Interviewer: The target is a response regulator from Methylobacterium, possibly just one domain of it: MREAERIEILLAEDEPLARMAAAQALSAVGLEVIQASDATQALAILAERETVRVLVTDIVMPSGTVNGYQLAAMIAVRWPQIRILIVSGADRPQPGELPLGVGFLAKPWTGPDLADAVLALVERQNLRA

The starting design is a 94-residue minibinder: SLTPEEIKREAIEFLRNEPGFPPESLERLVADPELMDLFVDAYEVLEERMPGETPRAAFRTIRQIFKVLASPEGQRPVRRLVLRVFAGLRRLRR

This is the structural model for those sequences.
């Protein structure tokens, strides 16, 4: 057996149970998930990996140095090939507050809804692998 | 598309009118040619990535970063992290 292509998802969430639940939902549909507990760790992972295709991030990460909006904006500029999904139940974005080209999924989400949102972002990037 | 000088001018006007961007930070941004050049570089990457989007959408995205970079001297480690992330941004566009 050989996995010819892998689609890696970077998941930035500082709440451990939410992070585990999101990772399980994405793994259930065959996506490989790399977990980060804050924006600094997410950025460090991206500096070492060129295979990440999607960032999934919560807006509110109180333990981190930047919030999810700031993380998404930095990634949209620095790694423009990465598609971004913001997940939040705490604050809905005001019209126009989402970084350019960033998707949004409201909490609470179901596993299938999260997986579908991420898969749609992957498919818009290129041919499904 | 906008020239770098047009980008700077329109960005300043946008940020002056943006409720969430501190006036003090705008003063620092305008006074720092390296930060202004970085703003232009970030804009040009977003413009290429999302053709057809308005300049305001790109400015709104970029402001999130420059709230950090142009803030008072607090949060130096965060500012340094952000600058390191953007190191080589011009080379990325080439």
């Amino acid at each position: 057996m050989r996995e010819a292509e892998r689609i890696e998802i970077l998941l930035a969430e500082d709440e451990p149970l939410a992070r585990m639940a999101a990772a399980q939902a994405l793994s259930a549909v065959g996506l490989e998930v790399i977990q980060a507990s804050d924006a600094t760790q997410a950025l460090a992972i991206l500096a070492e990996r060129e295979t990440v295709r999607v960032l999934v991030t919560d807006i509110v990460m109180p333990s981190g140095t930047v919030n999810g909006y700031q993380l998404a904006a930095m990634i949209a500029v620095r790694w423009p090939q990465i598609r971004i999904l913001i997940v939040s139940g705490a604050d809905r974005p005001q019209p126009g507050e989402l970084p350019l080209g960033v998707g949004f999924l409201a909490k609470p989400w179901t596993g299938p809804d999260l997986a579908d949102a991420v898969l749609a972002l992957v498919e818009r990037q290129n041919l499904r692998a | 598309s906008l020239t770098p000088e047009e980008i700077k001018r329109e960005a300043i006007e946008f940020l002056r009118n943006e409720p969430g961007f501190p006036p003090e930070s705008l003063e620092r941004l305008v006074a720092d040619p390296e930060l202004m050049d970085l703003f232009v570089d970030a804009y040009e990457v977003l413009e290429e990535r999302m053709p057809g989007e308005t300049p305001r959408a790109a400015f709104r995205t970029i402001r999130q970063i420059f709230k950090v970079l142009a803030s008072p001297e607090g949060q130096r480690p965060v500012r340094r992290l952000v600058l390191r992330v953007f190191a080589g941004l011009r080379r990325l566009r080439r």

How does it sit?

Designer: All structures and binding effects here are computed predictions, not laboratory measurements. Binder helices 3, 4 and 5 gather around a target helix bearing Ala73, Met74, Val77 and Arg78. Helix 4 and the loop before it also reach the target loop around Leu100.

Interviewer: Each variant edits the best binder so far, the template. What does E53D/R60E do?

Designer: Binder Glu53 touches target Leu100, and binder Arg60 touches target Gly96. The pair is predicted to be severely damaging. No reliable pose emerges, so contacts cannot say whether the shortening or the charge reversal matters.

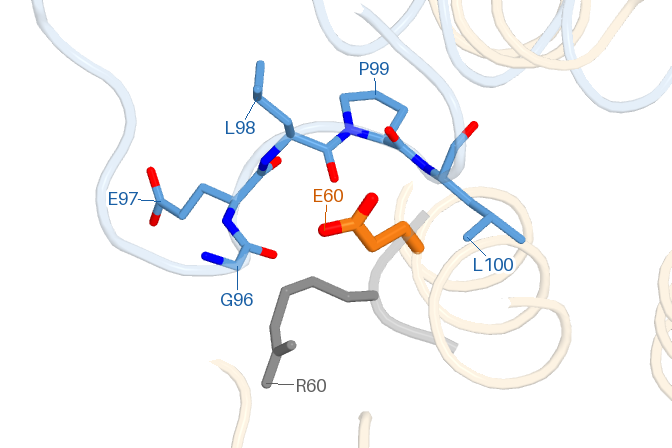
R60E overlaid on the template pose near target Gly96 and Leu100, with the old side chain gray, the new orange and target residues blue. Dashes in these pictures mark polar contacts in a single prediction; the text counts only contacts that most of the models share.

Interviewer: And R49Y/E53A/T61V?

Designer: The binder's Arg49 and Thr61 hydrogen-bond to the target backbone at Pro80 and Leu100 respectively, and its Glu53 touches that leucine. This is predicted to be very damaging, leaving the placement uncertain. Valine lacks threonine's hydroxyl, which may contribute.

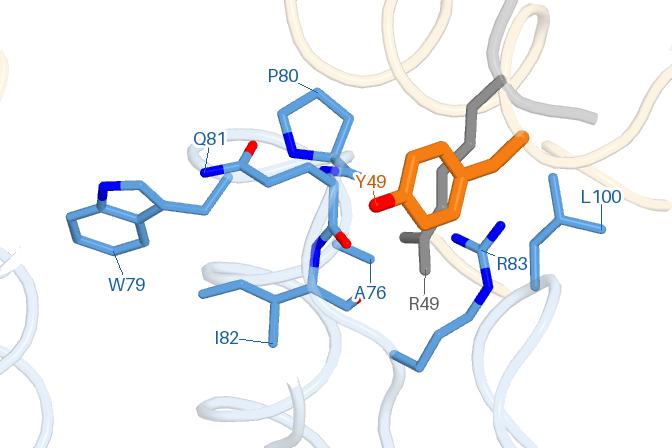
R49Y overlaid on the template pose near target Pro80 and Arg83.

Interviewer: What about V45A/I65L/A87G?

Designer: Binder Val45 meets target Val77, Ile65 meets target Ala73 and Met74, and Ala87 grazes target Arg78. The variant is predicted to be damaging. Leucine keeps both partners, but alanine scarcely reaches Val77, glycine has no stable contact, and binder Phe86 loses Arg78. Thinner hydrophobic packing is a plausible cause.

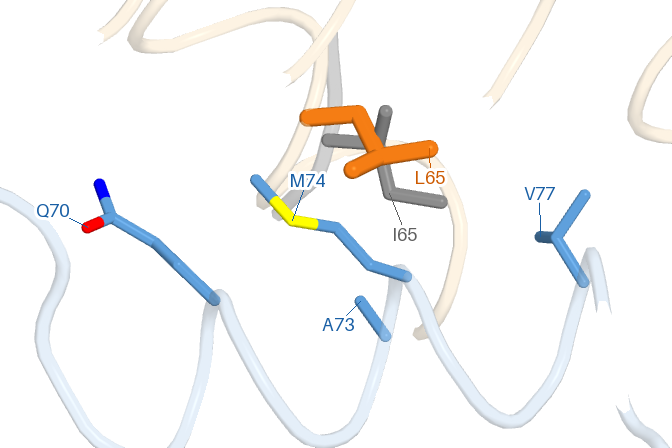
I65L beside target Ala73 and Met74.

Interviewer: How does A42E/F86L fare?

Designer: Binder Ala42 and Phe86 both touch target Val77, with the phenylalanine also covering target Met74 and Arg78. These edits are predicted to be highly damaging. No dependable pose remains, though a charge and a smaller side chain may both suit this greasy patch poorly.

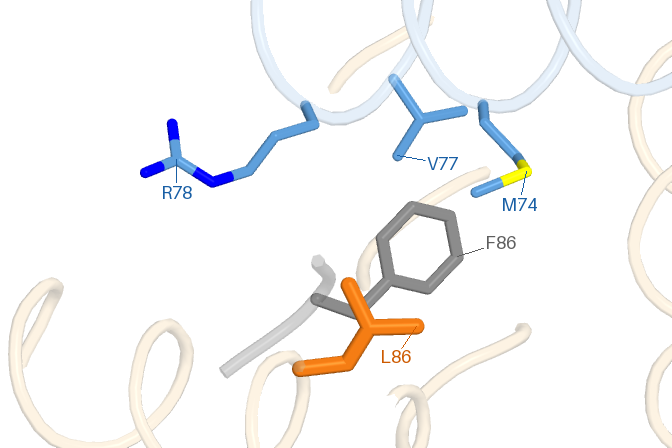
F86L overlaid on the template pose near target Met74, Val77 and Arg78.

Interviewer: What happens with E47D/M50Y?

Designer: Binder Glu47 has no lasting target contact, while Met50 rests on target Leu100. The pair is predicted to be strongly advantageous and becomes the template. Asp47 stays uninvolved, but Tyr50 spans target Leu100 and Gly101. Its broad ring probably covers that loop better, although the edits are not separated.

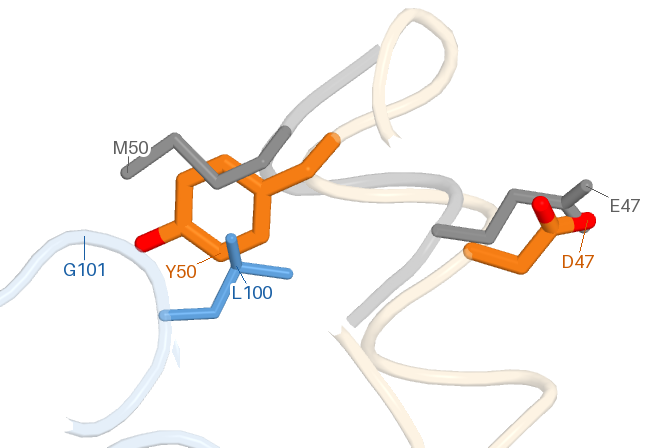
M50Y and E47D, with target Leu100 and Gly101.

Interviewer: And A57I/I65N?

Designer: In this template, binder Ala57 touches target Leu100, and Ile65 lies against target Ala73, Met74 and Val77. The combination is predicted to be severely damaging, with no trustworthy pose. Burying a polar amide among nonpolar side chains could explain it, as could crowding from the new isoleucine.

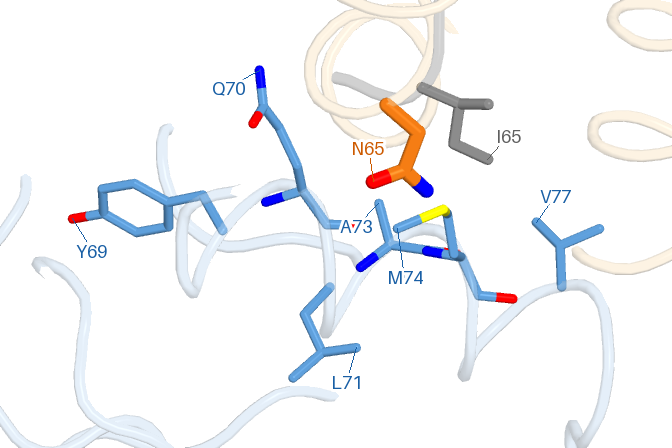
I65N overlaid on the template pose near target Ala73, Met74 and Val77.

Interviewer: What of A42I/R49S/V82A?

Designer: The original residues contact target Val77, the Pro80 backbone and Met74, respectively. This one is predicted to be damaging. Isoleucine still meets Val77, but serine loses Pro80 and alanine only brushes Met74. Binder Val45 and Gln64 each lose a contact too, suggesting a generally looser fit.

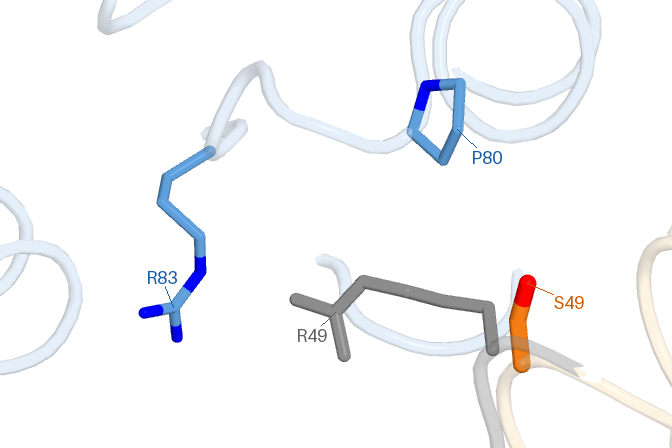
R49S near target Pro80 and Arg83.

Interviewer: How about L46F/F86N/L89Y?

Designer: All three binder residues touch target Val77. Leu46 also meets target Ala76, Phe86 target Met74 and Arg78, and Leu89 that same arginine. Replacing them is predicted to be very damaging. The pose is unresolved, but altered bulk and added polarity may disrupt the hydrophobic cover around Val77.

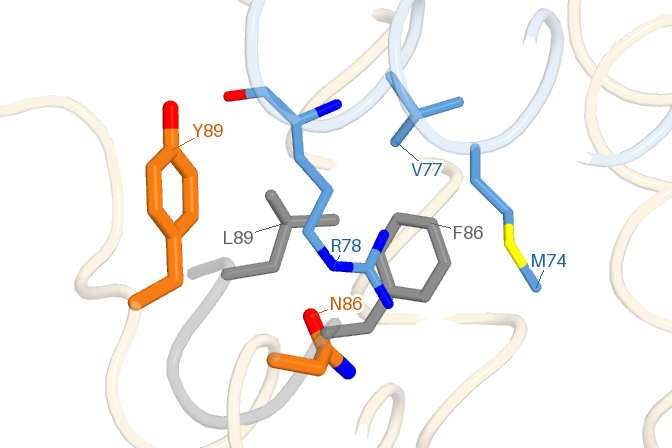
F86N and L89Y, with target Met74, Val77 and Arg78.

Interviewer: And V78I/L92I?

Designer: Binder Val78 touches target Thr65, and binder Leu92 touches target Arg78. The edits are predicted to be tolerated, with no real change, so the template stays. Binder Ile78 shifts to target Val66, Ile92 only skims the arginine, and binder Val85 and Leu89 each shed a contact. These edges seem to accept similar side chains.

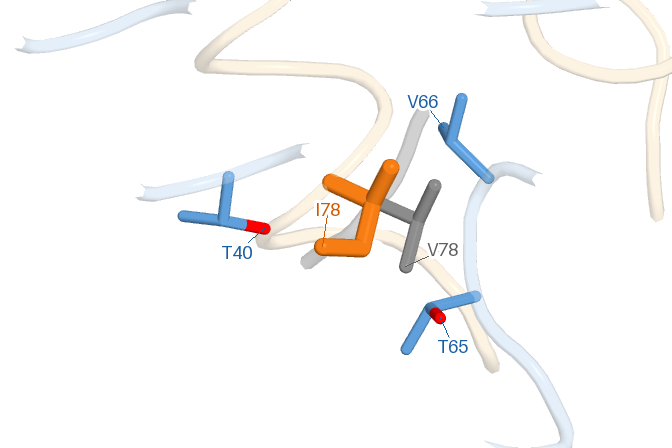
V78I near target Thr40, Thr65 and Val66.

Interviewer: What does A42M/A58K/Q64Y do?

Designer: Binder Ala42 meets target Val77, Ala58 grazes target Leu100, and Gln64 touches target Tyr69, Gln70 and Ala73. The variant is predicted to be advantageous, and all three edits carry forward. Methionine keeps Val77, and lysine settles against Leu100. Tyrosine retains glutamine's partners, adds target Glu97 and Pro99, and hydrogen-bonds to the Glu97 backbone. Bridging the target's helix and loop probably helps, though no edit earns sole credit.

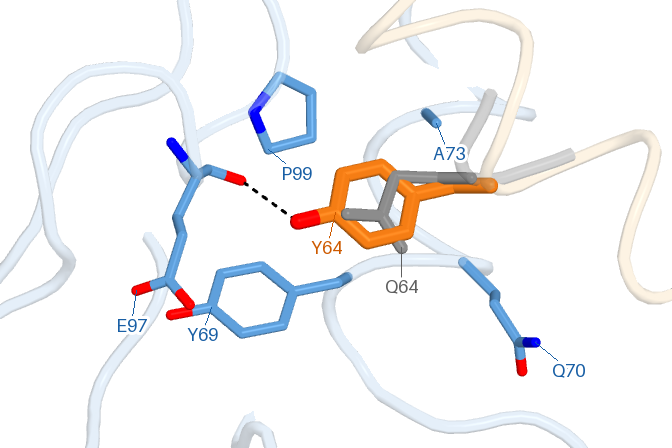
Q64Y among target Tyr69, Gln70, Ala73, Glu97 and Pro99.

Interviewer: What about Y50A/I65L/V78I?

Designer: Binder Tyr50 covers target Leu100 and Gly101, Ile65 meets target Ala73, Met74 and Val77, and Val78 brushes target Thr40, Thr65 and Val66. Together the edits are predicted to be highly damaging. Ile78 rests on Thr65, but alanine leaves the target loop and leucine misses Val77. Binder Arg49 loses its hydrogen bond, and Lys58 its contact. Losing cover on both loop and helix is the likely cost.

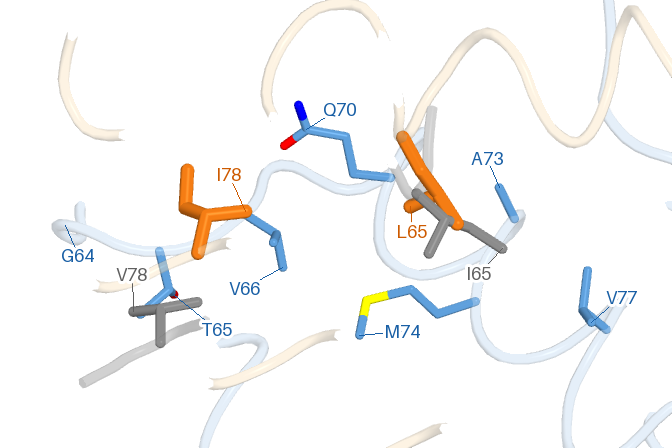
I65L and V78I, with target Thr65, Ala73, Met74 and Val77.

Interviewer: And Y50R/I65N/F86K?

Designer: Binder Tyr50 lies on the target's Leu100 loop, while Ile65 and Phe86 share target Met74 and Val77. This is predicted to be severely damaging. No convincing pose appears, presumably because polar and charged groups now face largely nonpolar surfaces.

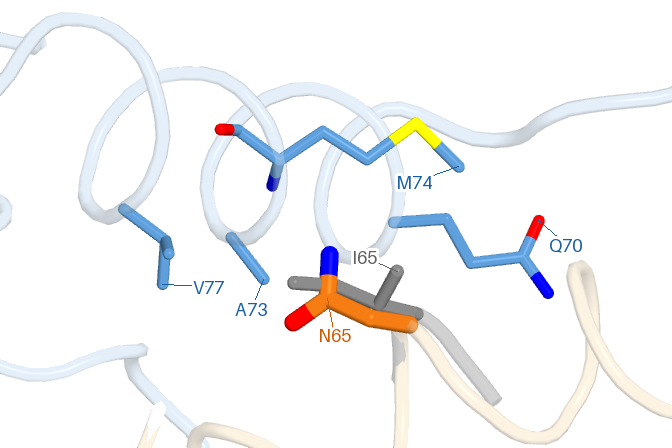
I65N overlaid on the template pose near target Ala73, Met74 and Val77.

Interviewer: How does R49F/Y64F fare?

Designer: Binder Arg49 and Tyr64 hydrogen-bond to the target backbone at Pro80 and Glu97, respectively. The pair is predicted to be damaging. Both bonds vanish. Phe49 still touches Pro80, but Phe64 loses target Gln70 and Glu97, and binder Val68 loses target Met74. The tyrosine hydroxyl may help anchor the ring.

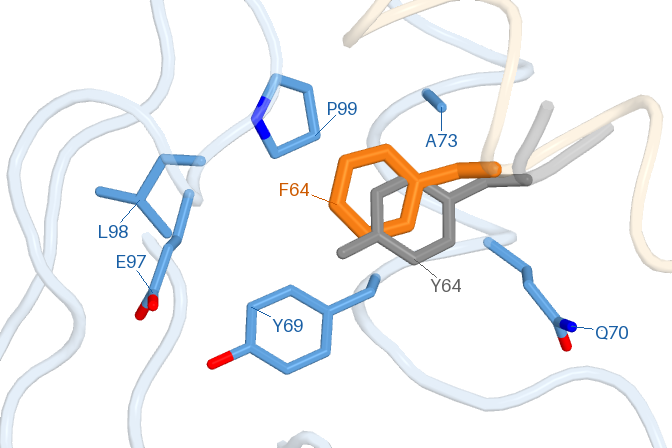
Y64F near target Tyr69, Glu97 and Pro99.

Interviewer: What of V45A/F86N?

Designer: Both original residues touch target Val77, and the phenylalanine also meets target Met74 and Arg78. These edits are predicted to be damaging. Both replacements make only glancing contact, and asparagine misses Met74, again suggesting that this patch needs nonpolar bulk.

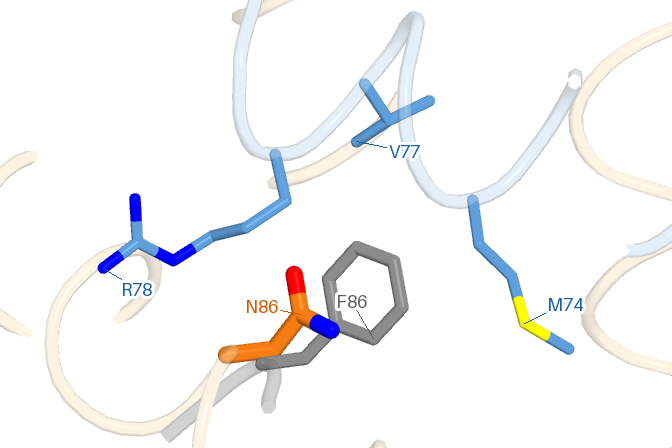
F86N beside target Met74, Val77 and Arg78.

Interviewer: And Y64Q/V85F?

Designer: Binder Tyr64 bridges the target's helix and Glu97 loop. Binder Val85 touches target Leu43, Arg78 and Trp79, with a backbone hydrogen bond to the arginine. The variant is predicted to be very damaging. Glutamine keeps only target Gln70 and Ala73. Phenylalanine adds target Met74, but binder Leu81 loses target Thr40. The missing bridge, crowding by the new ring, or both could be responsible.

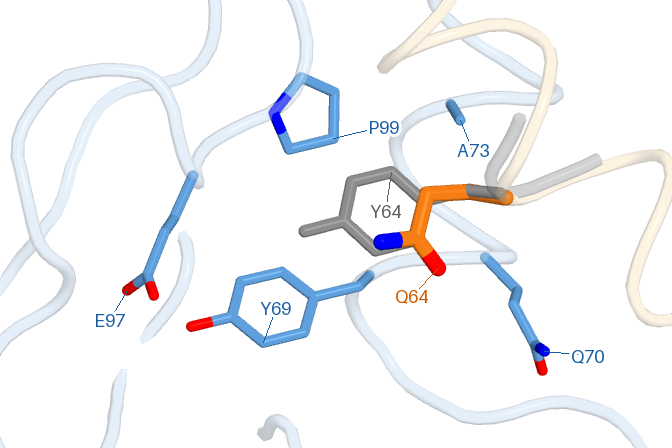
Y64Q near target Gln70, Ala73 and Glu97.

Interviewer: What happens with R49L/L89M?

Designer: Binder Arg49 bonds to target Pro80, close to the like charges of target Arg83 and Arg128, and binder Leu89 grazes target Val77. The pair is predicted to be tolerated, leaving the template unchanged. Leucine touches Pro80 without the bond, and methionine brushes target Val77 and Arg78. Reduced repulsion may offset the lost bond.

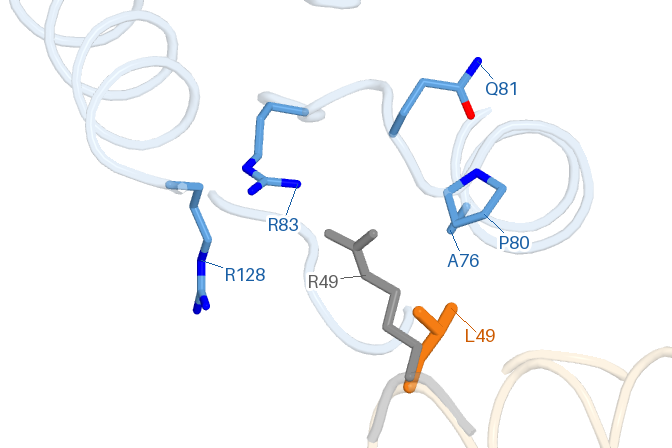
R49L near target Pro80, Arg83 and Arg128.

Interviewer: And R49E/E53A/Q75I?

Designer: Binder Arg49 bonds to target Pro80, Glu53 touches target Leu100, and Gln75 has no regular target partner. This is predicted to be tolerated, about level with the template, which stays. Glutamate still touches Pro80, alanine keeps Leu100, and isoleucine remains uninvolved. Reversing the charge brings no evident gain, so contact with the proline may matter more than charge.

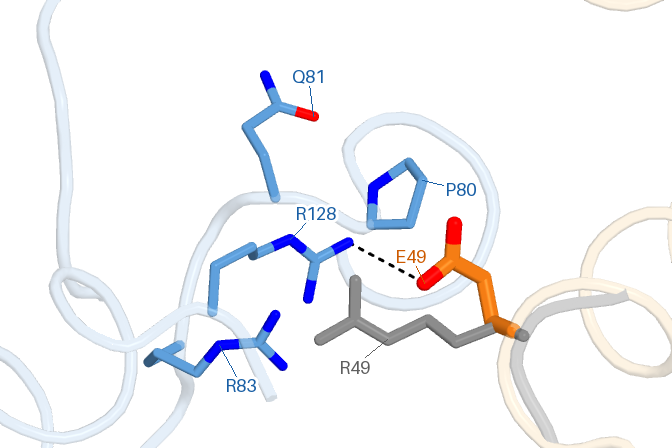
R49E near target Pro80, Arg83 and Arg128.

Interviewer: Which design comes out best overall?

Designer: The one carrying A42M/E47D/M50Y/A58K/Q64Y, a combination predicted to be strongly advantageous over the start: SLTPEEIKREAIEFLRNEPGFPPESLERLVADPELMDLFVDMYEVLDERYPGETPRAKFRTIRYIFKVLASPEGQRPVRRLVLRVFAGLRRLRR

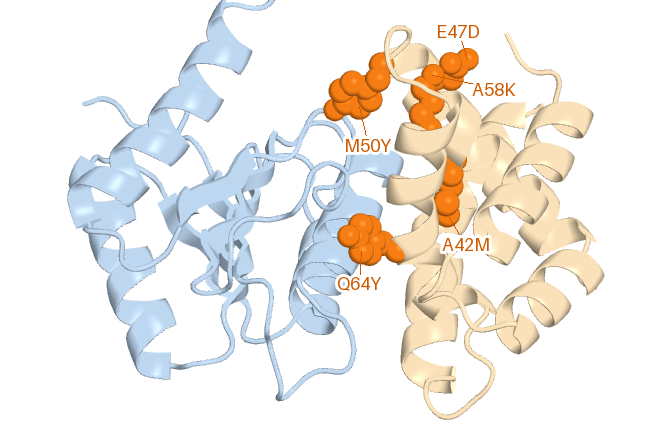
The final complex, with the target pale blue, the binder pale orange and side chains that differ from the start as orange spheres.

Interviewer: So what does this target want from a binder?

Designer: The edits come in groups, so individual roles are inferred. The predictions favor hydrophobic cover over target Ala73, Met74 and Val77, supplied by binder Ile65 and Phe86 with Val45, Leu46 and Val82 around them. At the target loop, they favor binder Tyr50 lying over Leu100 and Gly101, and binder Thr61 and Tyr64 offering hydroxyls to the backbone.

Binder position 49 accepts arginine, leucine or glutamate, and positions 78, 89 and 92 allow similar nonpolar replacements. The predictions disfavor shrinking the central hydrophobic side chains, putting polar or charged groups at binder positions 65 and 86, and giving up either tyrosine.